# Substitution analysis of an antibody Fv against the ribonuclease P protein component from Candidatus Wolfebacteria

Target, ribonuclease P protein component: MLQKFFRLPIQEWMKDKKSKTIAIKGNFFIVRKRENGKNFSRFGVLASAKVFRGAVKRNRIKRKIFEAIRVSGLCQIPGKDILISVLPVAAGLPEEKIMESLPIILEKI

Starting Fv, HC then LC, each numbered sequentially along the chain shown: VH: EVKLLESGGGLVKPGGSLKLSCTASGINFAYYAISWVRQIPEKRLEWVASIYFKGYTNYPDSVAGRFTISRDNVRNILYLQMSSLRSEDTALYYCARVDDFDYWGQGTLVTVSS VL: DIVMTQAAFSNPVTLGTSASISCRSTKSLSDEDREMRLYWYLQKPGQSPQLLIYQLSNRASGVPNRFSSSGSGTDFTLRISRVEAEDVGVYYCAQGQFPPYTFGGGTKLEIK

Both the structures and the effects of each substitution were computed, the latter read from a structure prediction model's score for the interface; nothing here was measured.

## CDR-H2 and its neighboring loops

The first design combined HC N58E + LC R37Y. It scored below the starting Fv, which therefore remained the parent. In the parent, HC N58 in CDR-H2 had no lasting contact with the target, while LC R37 in CDR-L1 lay against target Q3. Neither new side chain was placed reliably, so the contacts do not show which substitution was responsible, or why.

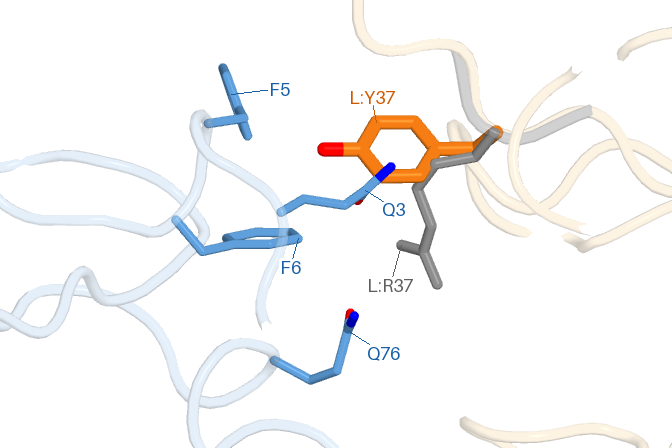
LC R37Y, with the old side chain in gray, the new one in orange and target residues Q3, F5, F6 and Q76 in blue, laid onto the earlier design's pose. Throughout, dashed lines are the polar contacts of just the one model drawn; the text goes by what most predictions agree on, which may be fewer bonds.

The next design carried HC A33P + HC Y52F. Its predicted affinity decreased sharply, and the parent was kept. HC A33 in CDR-H1 had shared a backbone-to-backbone hydrogen bond with target V71, and HC Y52 in CDR-H2 had rested on target G73 and Q76. The new pose was too uncertain to interpret. Proline restricts the backbone more than alanine does, which may have disturbed the pairing with V71, but the two effects were not separated.

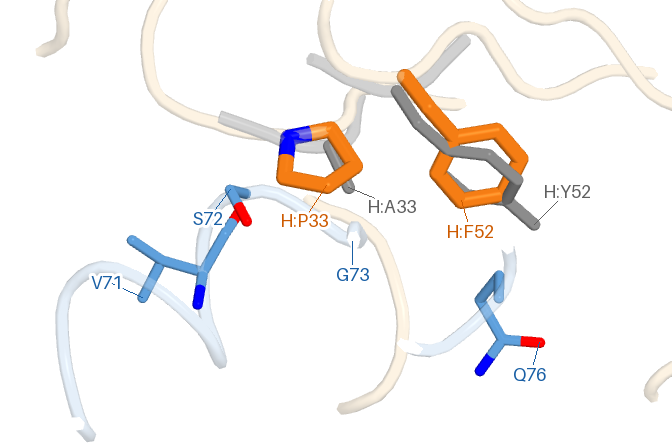
HC A33P and HC Y52F near target residues V71, S72, G73 and Q76, laid onto the earlier design's pose.

HC F53L was then tested alone, and the design was predicted to bind worse than the parent, which stayed in place. In CDR-H2, F53 had paired with target S72 through the backbone, and its ring had touched S72, L74, P103, L106 and E107. The model gave no dependable position for L53. Leucine is smaller than phenylalanine and has no ring, so it probably covered less of this largely hydrophobic patch.

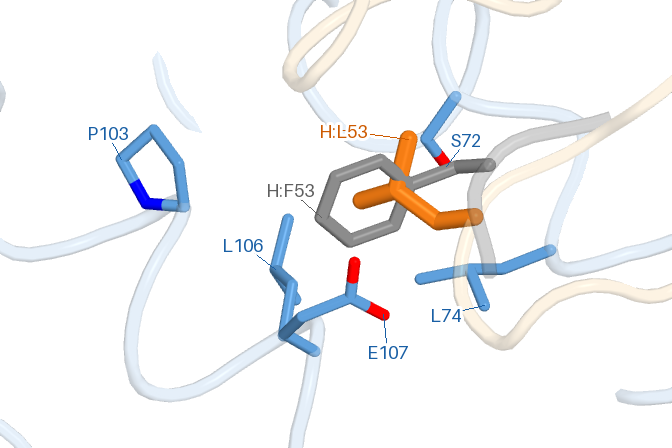
HC F53L with target residues S72, L74, P103, L106 and E107.

HC K54R + LC R34V followed, and scored below the parent; neither substitution was carried forward. The K54 side chain in CDR-H2 had bonded to the backbone of target E107 and I109 while touching L74 and E107. LC R34 in CDR-L1 had leaned on target F5. The replacements had no trustworthy pose. Arginine keeps lysine's positive charge but is bulkier, so it may have fitted less well beside the target's C-terminus; the loss of charge at LC 34 could also have contributed.

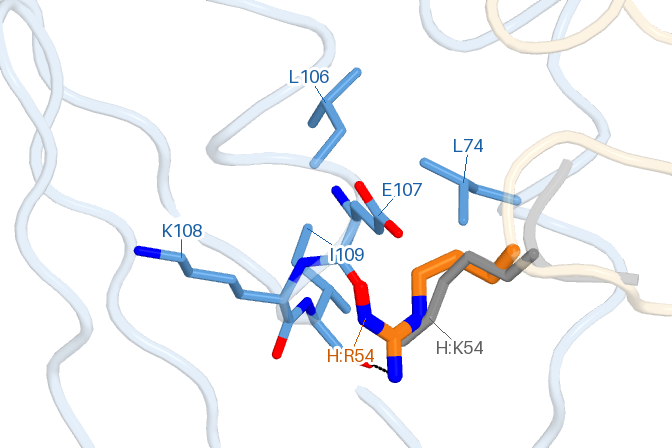
HC K54R with target residues L74, L106, E107, K108 and I109.

## CDR-H2 and CDR-H3

HC F53L + HC V98Y scored above the parent and became the new parent. L53 kept the backbone pairing with target S72 and the contacts with S72 and L74, but lost those with P103, L106 and E107. In CDR-H3, V98 had touched target V71; Y98 instead lay on G73 and hydrogen-bonded to Q76. LC Q55 let go of Q3. Since F53L alone had scored lower, the difference between the two designs traces to V98Y in the presence of L53, plausibly because tyrosine adds both an aromatic surface and a polar group.

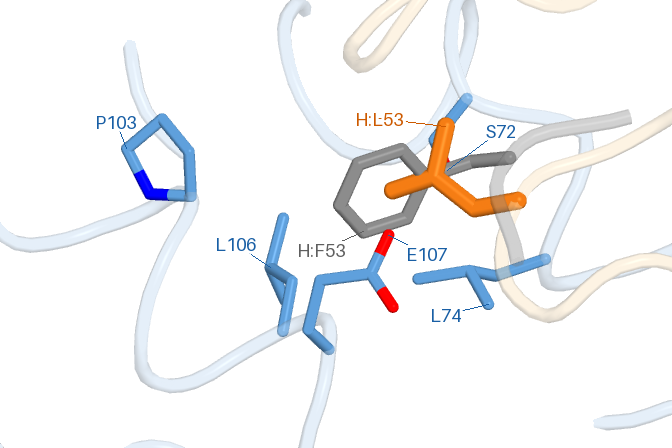
HC F53L with target residues S72, L74, P103, L106 and E107.

With HC Y56R + HC D100S, predicted affinity fell far below that of the parent, which was retained. Y56 in CDR-H2 had sat against target I77, and D100 in CDR-H3 had formed a salt bridge with target R70. Neither replacement could be placed with confidence. Serine carries no charge to pair with R70, a likely part of the loss, though the contribution of Y56R cannot be separated here.

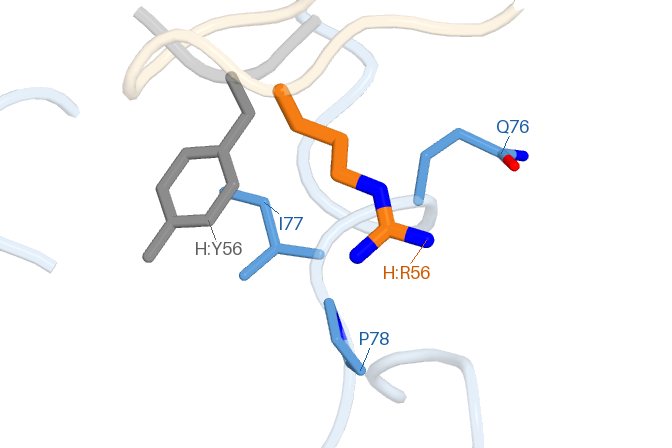
HC Y56R with target residues Q76, I77 and P78.

## CDR-H1 and CDR-L1

HC Y31F + LC R34Y was predicted to bind worse than the parent, and was set aside. F31 in CDR-H1 kept the contact with target P103 that Y31 had made. On the light chain, the contact of R34 with target F5 gave way to one between Y34 and K4, and the backbone hydrogen bond from LC E35 to Q3 disappeared. HC K54 gained a contact with I77. The lost bond at Q3 may have outweighed that gain.

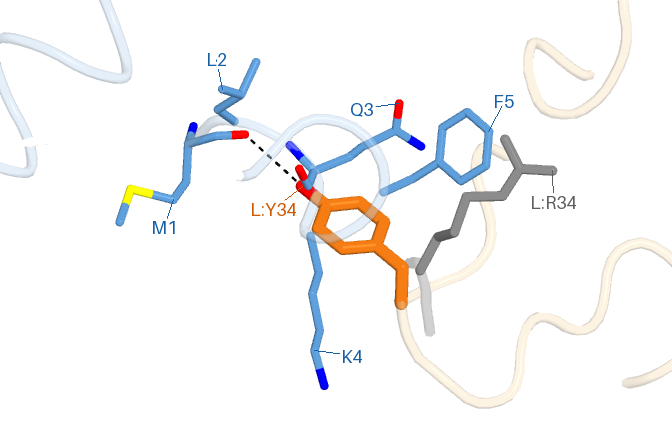
LC R34Y with target residues M1, L2, Q3, K4 and F5.

LC R37Y, this time by itself, also scored below the parent, which was unchanged. R37 and Y37 both rested on target Q3, so the listed contacts offer no explanation for the drop.

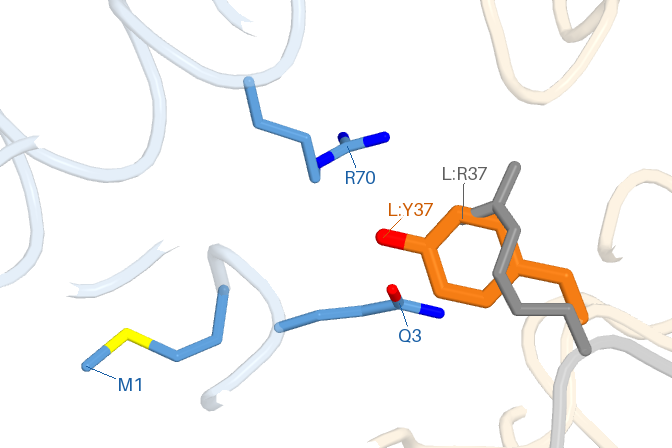
LC R37Y with target residues M1, Q3 and R70.

## CDR-H3, CDR-H2 and the light-chain edge

HC Y52R + HC Y98H scored far below the parent and was not adopted. Y52 had covered target G73 and Q76, while Y98 had touched G73 and hydrogen-bonded to Q76. The altered pose was unreliable. Arginine lacks tyrosine's aromatic ring, which may have weakened the cover over G73 and Q76, but both substitutions fell on this same patch.

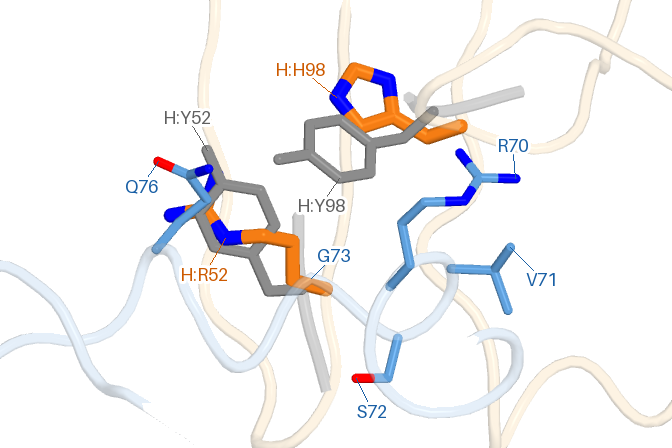
HC Y52R and HC Y98H with target residues R70, V71, S72, G73 and Q76.

For HC Y98H + LC R34K, the score was about level with the parent's, and the parent was kept. H98 made only marginal contact with target R70, V71 and G73, without the bond to Q76, and K34 had no lasting contact where R34 had met F5. LC E35 gave up its backbone bond to Q3 but touched M1, while the LC Q55 side chain bonded to the M1 backbone and lay on R70. These light-chain gains may have offset the losses.

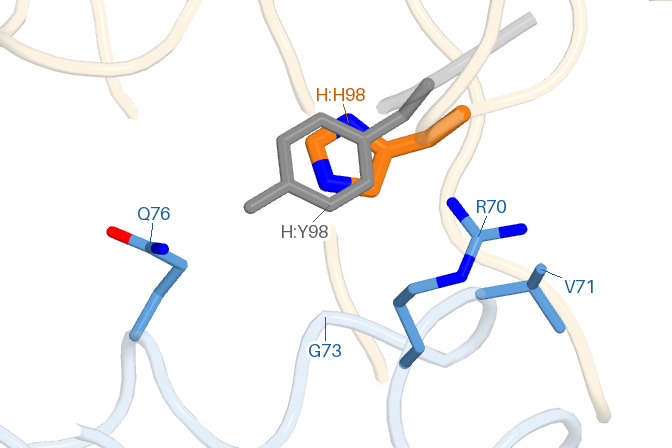
HC Y98H with target residues R70, V71, G73 and Q76.

The pair HC Y52F + HC L53A lowered the predicted affinity, so the parent stood. F52 still covered target G73 and Q76, and A53 preserved both the backbone pairing with S72 and the contacts with S72 and L74. Nearby, HC K54 swapped I109 for I77, and HC Y56 reached P78. Alanine's smaller side chain probably buried less hydrophobic surface, although the loss of tyrosine's hydroxyl at position 52 could also have mattered.

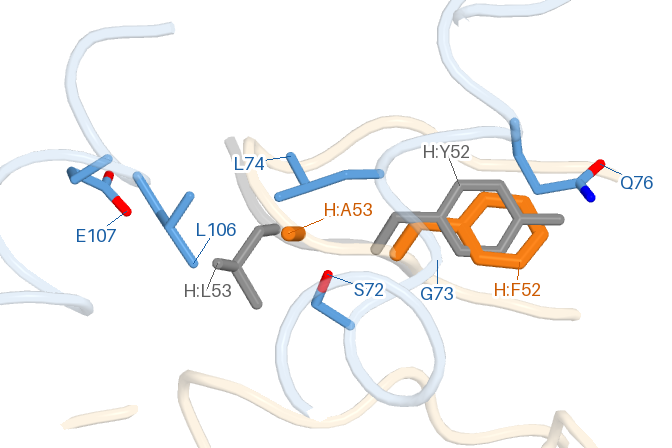
HC Y52F and HC L53A with target residues S72, G73, L74, Q76, L106 and E107.

HC K54W + LC R34L came next, and was predicted to bind far worse than the parent, which remained. K54 had touched target L74 and I109 and bonded through its side chain to the backbone of E107 and I109; R34 had rested on F5. No reliable arrangement emerged for either replacement. Tryptophan is much larger than lysine and uncharged, so it was probably a poor substitute at the C-terminus, but LC R34L may have shared in the effect.

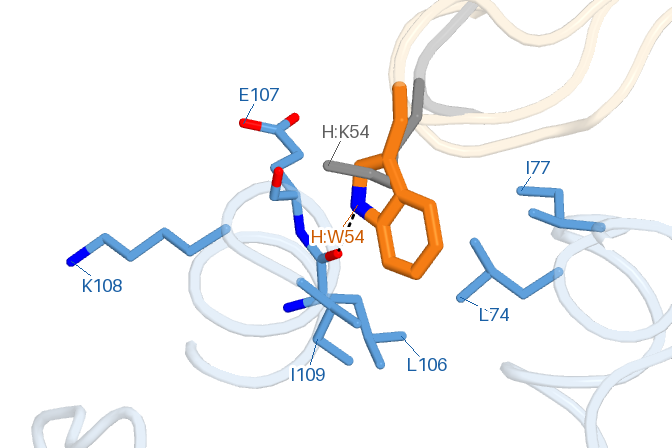
HC K54W with target residues L74, I77, L106, E107, K108 and I109.

HC N58E + HC D99A scored above the parent and replaced it. E58 came just within reach of target Q76, where N58 had made no steady contact. D99 in CDR-H3 gave up a salt bridge with target R70, leaving A99 only grazing that residue. HC A33 now touched S72, K54 touched I77 and Y56 touched P78, while Y98 lost its bond to Q76. D100 could still offer R70 a negative charge, so D99 may have been dispensable; the two substitutions were not tested separately.

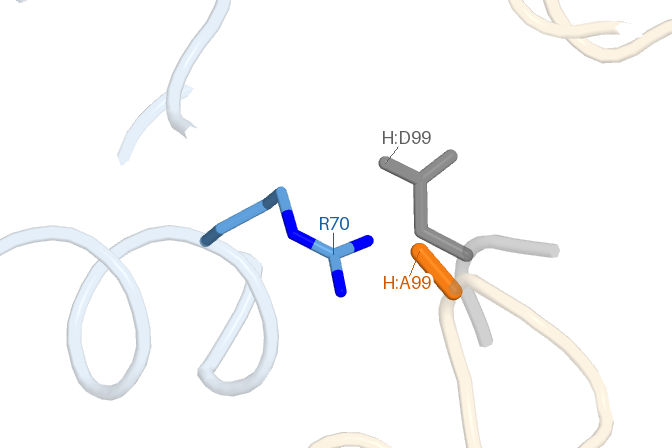
HC D99A with target residue R70.

## CDR-H1, CDR-H2 and CDR-L1

HC Y32L + HC Y56D caused a large drop in predicted affinity, and the parent was retained. Y32 in CDR-H1 had lain against target V71, and Y56 against I77 and P78. The new contacts could not be read with any certainty. Aspartate is small and charged, probably a poor match for the hydrophobic I77 and P78, though Y32L may also have contributed.

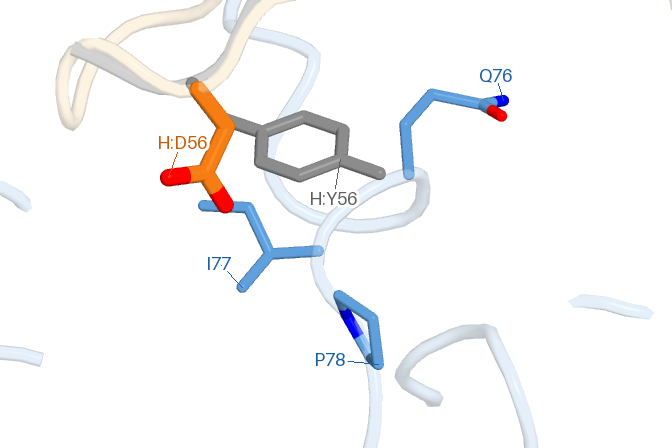
HC Y56D with target residues Q76, I77 and P78.

LC R37Y, alone on the current parent, scored higher and was carried forward. R37 had only touched target Q3; the Y37 side chain kept that contact and also bonded to the backbone of M1 and Q3. LC D33 paired with F5 through the backbone, and LC R34 reached Q3. Tyrosine's polar hydroxyl may have helped here. The same substitution had scored lower before HC N58E + HC D99A was in place, so its effect depended on context.

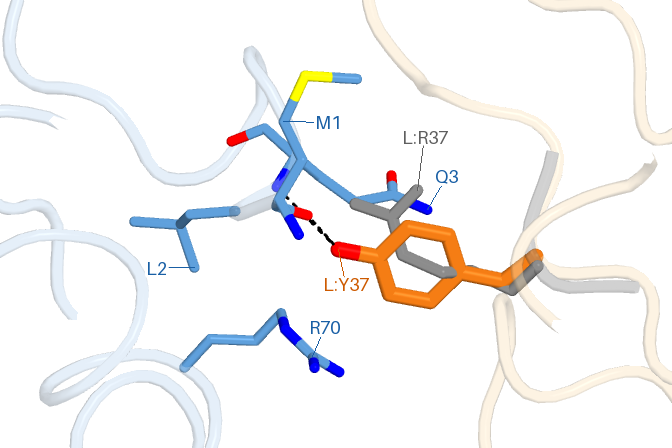
LC R37Y with target residues M1, L2, Q3 and R70.

HC Y56S, a single substitution, scored far below the parent and was rejected. Y56 had touched target Q76, I77 and P78; S56 kept only I77. The loss of a large aromatic side chain is the likely reason.

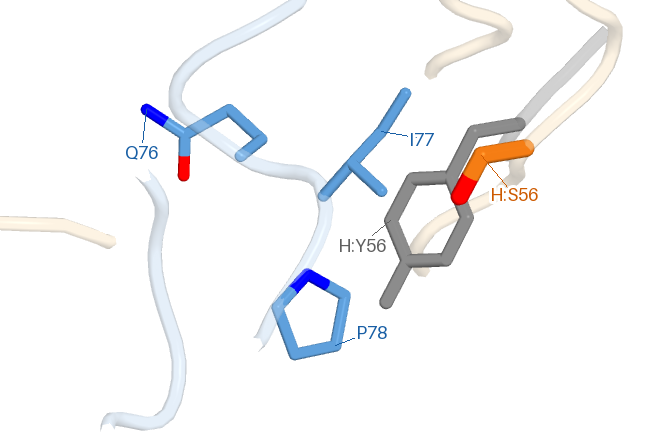
HC Y56S with target residues Q76, I77 and P78.

HC A33G + LC E35D was predicted to bind better than the parent and took its place. G33 kept the backbone pairing with target V71 but lost the contact with S72. D35 touched M1, whereas E35 had bonded to Q3 through its backbone. HC E58 and LC Y101 both gained hydrogen bonds to Q76. These new bonds may account for the rise, but it cannot be assigned to either substitution.

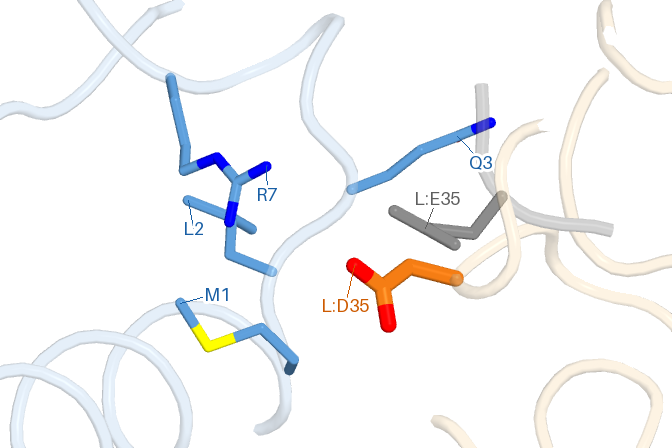
LC E35D with target residues M1, L2, Q3 and R7.

This last design was the best overall, with a predicted affinity far above that of the starting Fv. It carried HC A33G, F53L, N58E, V98Y and D99A, and LC E35D and R37Y.

Best design, HC then LC: VH: EVKLLESGGGLVKPGGSLKLSCTASGINFAYYGISWVRQIPEKRLEWVASIYLKGYTEYPDSVAGRFTISRDNVRNILYLQMSSLRSEDTALYYCARYADFDYWGQGTLVTVSS VL: DIVMTQAAFSNPVTLGTSASISCRSTKSLSDEDRDMYLYWYLQKPGQSPQLLIYQLSNRASGVPNRFSSSGSGTDFTLRISRVEAEDVGVYYCAQGQFPPYTFGGGTKLEIK

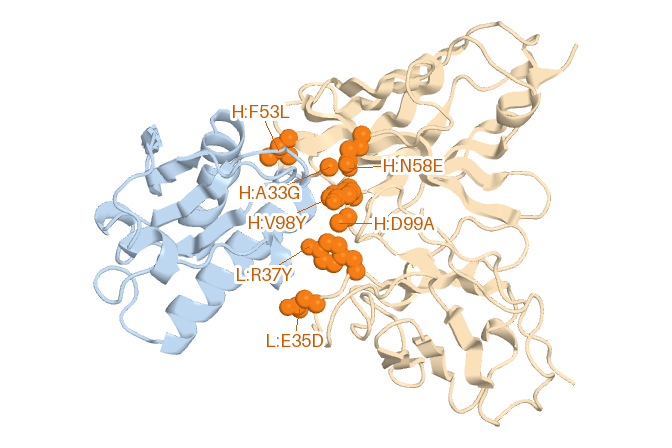
The whole complex of the best design, with the target in pale blue, the binder in pale orange and the side chains that differ from the start as orange spheres.

## What this target favors in a binder

The predictions favored an aromatic, mostly heavy-chain surface over target residues 71–78. HC Y56 was the clearest requirement: serine alone brought a large loss, and the arginine and aspartate designs also fell far. Tyrosine at HC 52 was never improved upon, though each replacement came with a partner. Tyrosine at HC 98 helped once L53 was present, while histidine there was tolerated in one pairing. At HC 53, a mid-sized or large hydrophobic side chain is favored; leucine worked alongside Y98, and alanine fared worse in a paired test.

At the target's C-terminus, HC K54 is best left as lysine, since designs with arginine or tryptophan lost, albeit with LC R34 changed too. An acid at HC 100 suits target R70, although it also sits near the like-charged E67; D99 appeared expendable. At HC 33, small residues suit the backbone pairing with V71, and proline is best avoided.

On the light chain, the target's N-terminus favored polar contacts with M1 and Q3, including those of tyrosine at LC 37, but only in the later heavy-chain context. Substitutions at that edge are therefore worth retesting whenever the rest of the interface changes.